Substitutions in an antibody Fv designed against a CENP-V/GFA domain protein

The target was a CENP-V/GFA domain-containing protein from Gammaproteobacteria, and the sequence used may be just one domain of it. The site spanned two loops, the neighbouring strands and a helical residue.

Target sequence: MHKGSCLCGRVRYEYSGGIDEVSMCHCKQCQKAQGSAFVAVAPILSEGFHITEGACYLKEYRASPNKSRVFCAECGSPLCSARDDRPEVKRLRLGTLGYPRAAK

Starting Fv: VH: QVQLQQSRAELARPGASVKMSCKASGYTSTSPMIQWVKQRPGQALEWIGYIDITSGVSKNNQKFKDKATLTADKSSSTAYMQLSSLTSDDSAVYYCARGLVYFNYWGQGTTLTVSS VL: DIVLTQSPAILSVTPGDSVSLSCRASQSIKTSLHWYQQRSHESPRLLITYASTLQSGIPSRFSGNGSGTDFTLNINSVETEDFGMYFCQQRIDSTATFGGGTKLEIK

Numbering is sequential along each chain rather than by an antibody scheme. Binder residues are labelled VH or VL, and unlabelled residues belong to the target. All structures and binding effects here were computed, not measured.

In the starting model, VH covered the loop from Gly17 to Asp20 and the strand from Pro43 to Leu45, while VL faced the largely acidic loop from Asp84 to Glu88. Both chains reached Glu47. Each variant was built on the current lead, initially the starting Fv, and compared with it.

VH V101F, in CDR-H3, ranked far worse and was dropped. VH Val101 had packed against Glu88 and Val89, but with phenylalanine the complex could not be modelled with confidence. The ring may have been too large for a space that suited a compact, branched side chain.

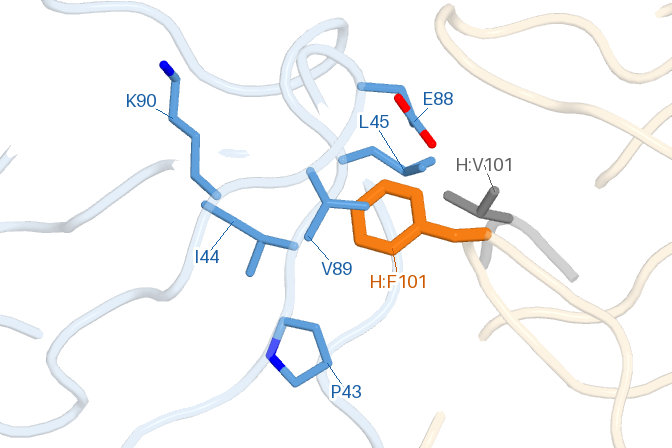
VH V101F overlaid on the earlier pose near Pro43 to Leu45 and Glu88 to Lys90, with the old side chain gray, the new one orange and target residues blue. Here and below, any dashes link polar atoms that lie close in one sampled model; some don't hold up in repeat predictions, and the text doesn't count them.

With VH R98N + VL K30E, predicted binding was greatly reduced, and no reliable pose emerged. In CDR-H3, VH Arg98 had packed on Asp20 and formed a salt bridge with it. In CDR-L1, VL Lys30 had hydrogen-bonded to the Asp84 backbone and lain against Asp85 and Pro87. The pair removed two positive charges facing acidic residues and added a negative one, a plausible cause, though neither substitution was tested alone.

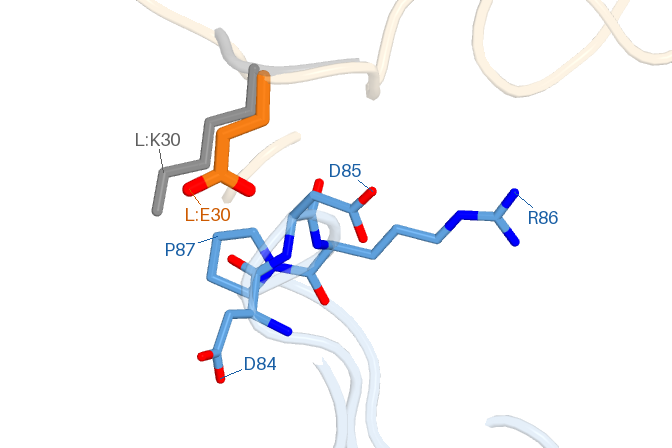
VL K30E overlaid on the earlier pose beside Asp84 to Pro87.

VL K30G ranked worse than the current lead. Glycine kept none of the lysine's contacts with Asp84, Asp85 and Pro87, and VH Val101 also lost its packing on Val89. The position appeared to need a side chain long enough to rest on the loop.

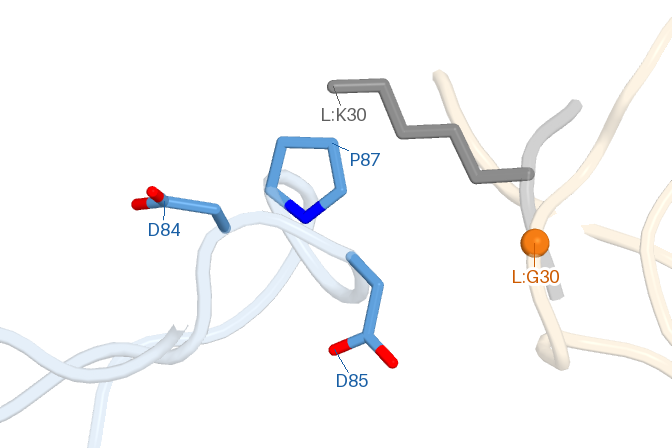
VL K30G with Asp84, Asp85 and Pro87.

VL T53E, in CDR-L2, improved predicted binding and became the current lead. The threonine had only grazed Arg86, whereas the longer, negatively charged glutamate formed a salt bridge with it. Arg86 is the one basic residue in this acidic loop, and giving it a partner probably accounted for the gain.

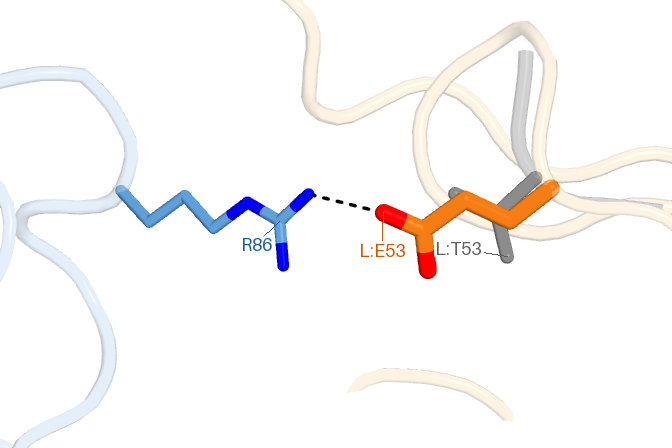
VL T53E with Arg86.

Predicted binding was reduced by VH M33F, in CDR-H1. Phenylalanine packed on Gly17, Gly18 and Leu45, just as methionine had. Elsewhere, VL Lys30 gained packing on Pro87 and VL Thr31 a hydrogen bond to the Asp85 backbone, but VH Arg98 stopped packing on Asp20. Glycines leave the backbone exposed, and a flexible methionine may have followed that surface better than a rigid ring.

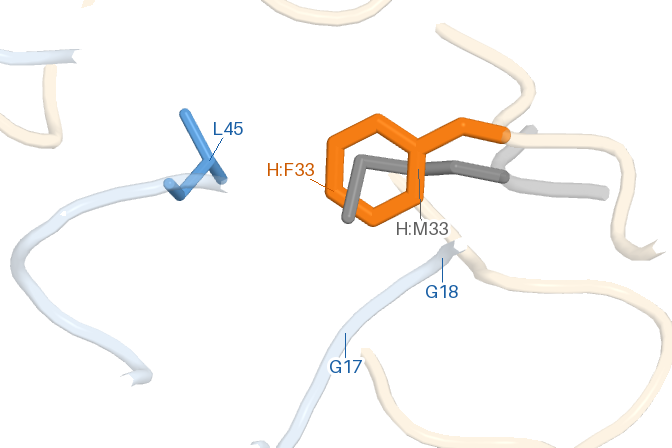
VH M33F with Gly17, Gly18 and Leu45.

VH V101F, tried again with VL Glu53 present, ranked far worse. Where valine had packed only on Glu88, the ring also reached Pro43, Ile44, Leu45 and Val89. VH Leu100 gained contact with Gly18, and VL Tyr50 lost its hydrogen bond to Glu88. Touching more residues did not mean fitting better, and the extra bulk may have strained the surrounding interface.

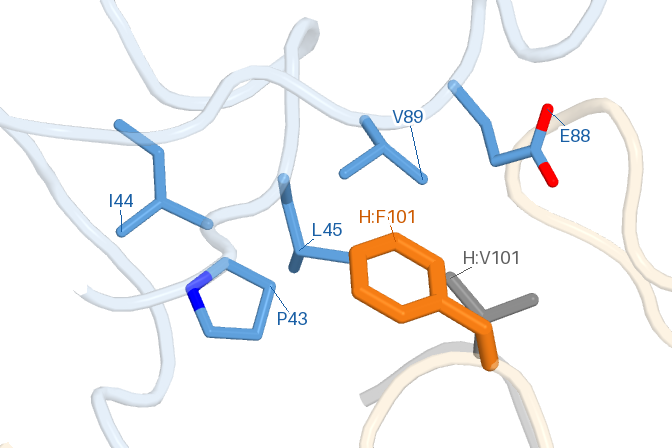
VH V101F with Pro43, Ile44, Leu45, Glu88 and Val89.

VH D52V, in CDR-H2, left predicted binding essentially unchanged and was not kept at this point. Aspartate and valine both packed on Gly17 and Gly18, although VH Tyr50 lost contact with Leu45 in the variant. The position seemed to accept a small side chain whether charged or nonpolar.

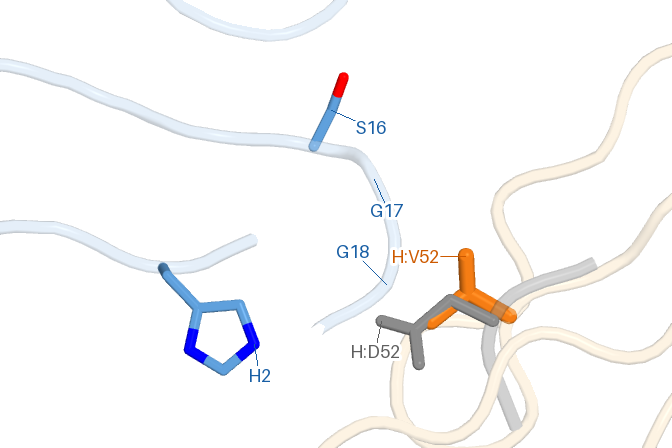
VH D52V with His2, Ser16, Gly17 and Gly18.

The variant carrying VH P32A, in CDR-H1, ranked worse. Neither proline nor alanine did more than brush Asp20, but the adjacent VH Ser31 lost its backbone-to-backbone hydrogen bond with Ile19. Proline restricts the main chain, so it probably held the CDR in the shape that this bond required.

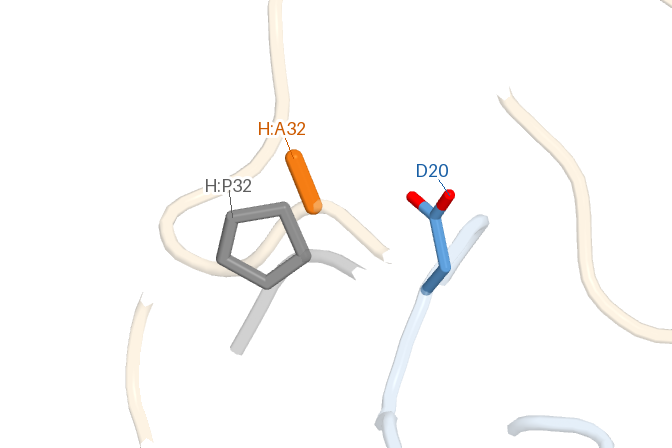
VH P32A with Asp20.

For VH S31T + VH R98T, predicted binding was reduced. VH Ser31 had hydrogen-bonded to His2, packed on Ile19 and paired with its backbone, while VH Arg98 had supplied packing and a salt bridge at Asp20. Neither threonine held a stable contact, and the salt bridge from VH Lys59 to Glu47 also disappeared. The grip on the Ile19 and Asp20 segment evidently loosened, but the two substitutions' shares could not be separated.

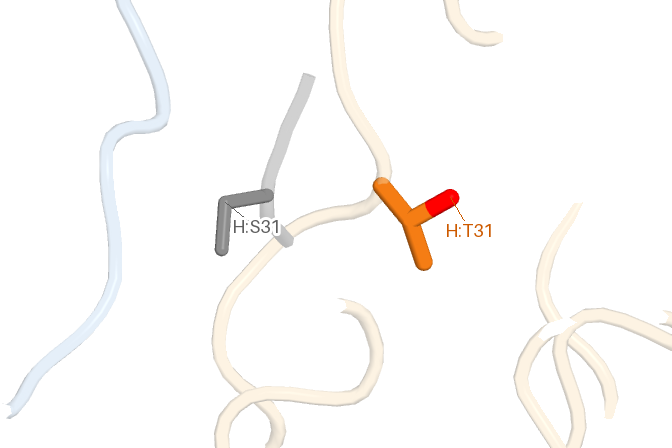
VH S31T, with the old binder overlaid on the new pose and no target residue near enough to be drawn.

VH Y102H, in CDR-H3, ranked about level with the current lead and was not adopted. The tyrosine had made only glancing contact with Glu21, and histidine made no lasting contact, so little was at stake.

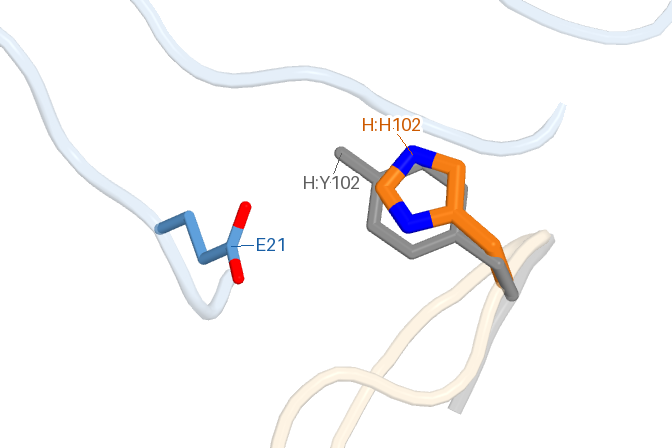
VH Y102H with Glu21.

With VL S32G, in CDR-L1, predicted binding was effectively unchanged, and the serine stayed. Its hydroxyl had offered a hydrogen bond to Glu88 that glycine did not replace. That bond apparently added little, as is common when water can satisfy the same polar groups.

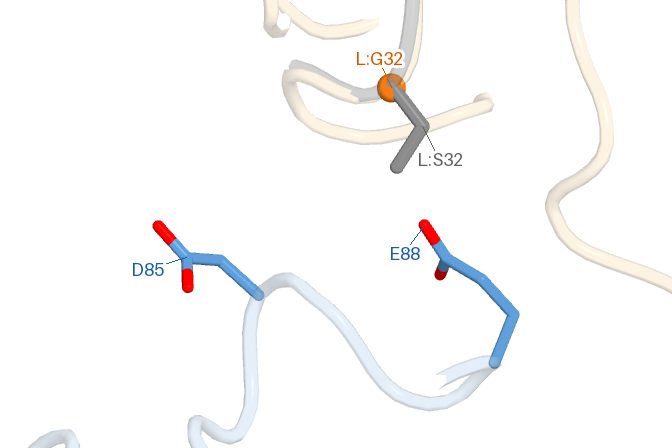
VL S32G with Asp85 and Glu88.

VL Y50R, in CDR-L2, sharply reduced predicted binding. The tyrosine had packed against Arg86 and hydrogen-bonded to Glu88, while the arginine variant gave no dependable pose. Although arginine could in principle pair with Glu88, it removed the aromatic face and would have put a positive charge beside Arg86, and either may have been costly.

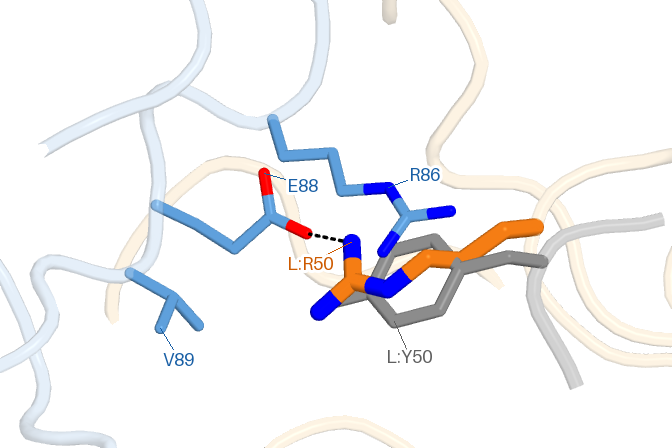
VL Y50R with Arg86, Glu88 and Val89.

VH D52V + VL K30Y ranked better, and both substitutions entered the current lead. VH Val52 kept the packing on Gly17 and Gly18, and VH Tyr50 again lost Leu45. VL Tyr30 gave up the lysine's hydrogen bond to the Asp84 backbone but packed on Pro87 as well as Asp85. Because VH D52V alone had been neutral, the gain likely came from the tyrosine, at least alongside that valine. Aromatic rings pack well on proline, and together with the glycine result this suggested that covering the loop mattered more here than positive charge.

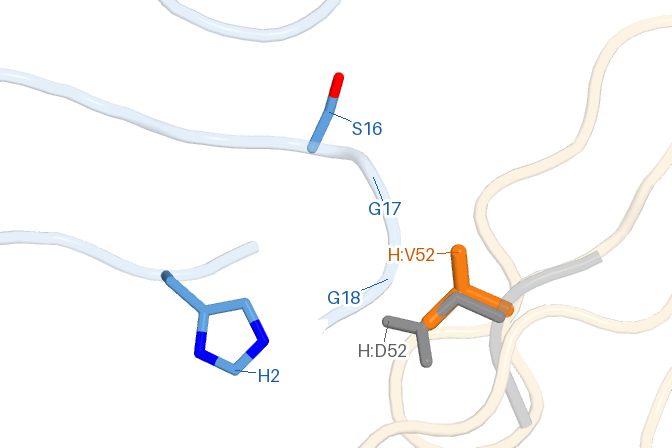
VH D52V with His2, Ser16, Gly17 and Gly18.

Predicted binding was improved by VL S94G, in CDR-L3, which was carried forward. Serine and glycine both made only marginal contact with Glu47, and VL Tyr50 lost its hydrogen bond to Glu88, so the contacts did not explain the gain. Glycine may have let the CDR adopt a more comfortable backbone shape.

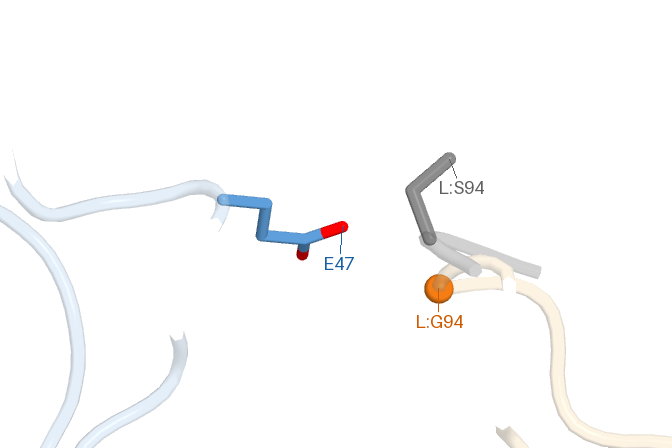
VL S94G with Glu47.

VH S58T + VL G94S ranked worse, leaving the current lead in place. VH position 58, in CDR-H2, had no persistent target contact with either residue, and VL position 94 stayed at the fringe of Glu47. The result agreed with the earlier preference for glycine, though a contribution from the threonine could not be excluded.

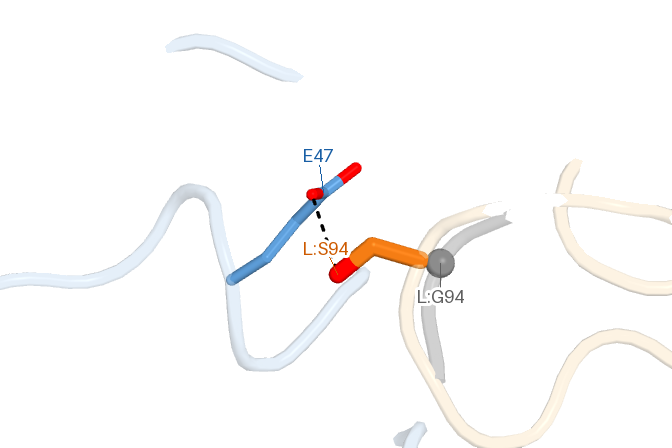
VL G94S with Glu47.

VH M33D reduced predicted binding and was discarded. Aspartate made a hydrogen bond to the Gly18 backbone but lost the methionine's packing on Gly17, Gly18 and Leu45. VH Thr30 gained a hydrogen bond to Asp20 and VH Leu100 gained packing on Pro43, while VH Ser31 lost its bond to His2 and VH Arg98 its packing on Asp20. Taken with the phenylalanine result, this suggested that the patch favored a side chain both nonpolar and flexible.

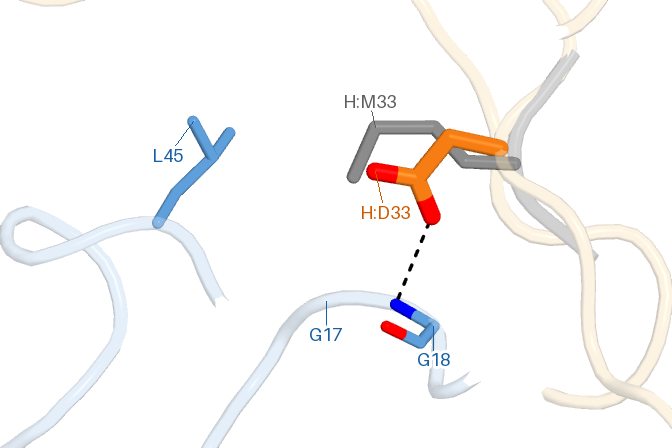
VH M33D with Gly17, Gly18 and Leu45.

The best design overall carried VH D52V + VL K30Y + VL T53E + VL S94G. It ranked far better than the starting Fv, and its interface was modelled with confidence.

Final Fv: VH: QVQLQQSRAELARPGASVKMSCKASGYTSTSPMIQWVKQRPGQALEWIGYIVITSGVSKNNQKFKDKATLTADKSSSTAYMQLSSLTSDDSAVYYCARGLVYFNYWGQGTTLTVSS VL: DIVLTQSPAILSVTPGDSVSLSCRASQSIYTSLHWYQQRSHESPRLLITYASELQSGIPSRFSGNGSGTDFTLNINSVETEDFGMYFCQQRIDGTATFGGGTKLEIK

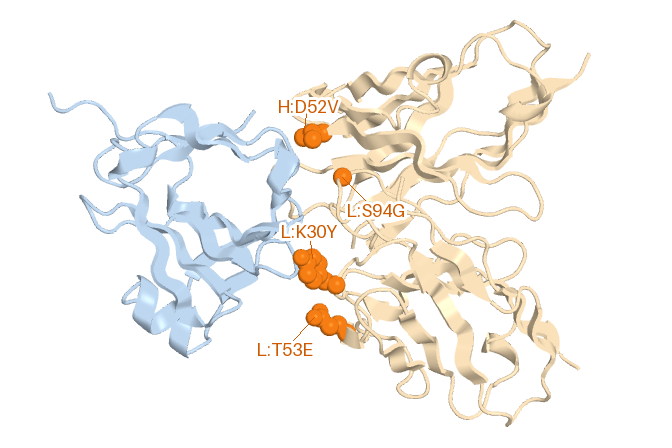
The whole final complex, with the target pale blue, the binder pale orange and side chains that differ from the start as orange spheres.

On the VH side, the predictions favored close cover of the segment from Gly17 to Asp20 and the adjacent strand. VH Ser31 paired with the Ile19 backbone, apparently supported by VH Pro32, and the flexible VH Met33 lay across Gly17, Gly18 and Leu45. VH Leu100 packed on Ile44 and Leu45, with the compact VH Val101 against Glu88. VH Arg98 and VH Lys59 supplied positive partners for Asp20 and Glu47, although neither was tested alone.

On the VL side, the predictions favored an aromatic ring at position 30 over Asp85 and Pro87, tyrosine at 50 against Arg86, glutamate at 53 to pair with that arginine, and glycine at 94. VH positions 52 and 102 and VL position 32 tolerated the replacements tried. The models argued against phenylalanine at VH 33 or 101, aspartate at VH 33, alanine at VH 32, glycine at VL 30 and arginine at VL 50, and both pairs that removed VH Arg98 ranked worse. Overall, well-fitted packing and matched charges appeared to matter more for predicted binding than added bulk or individual side-chain hydrogen bonds.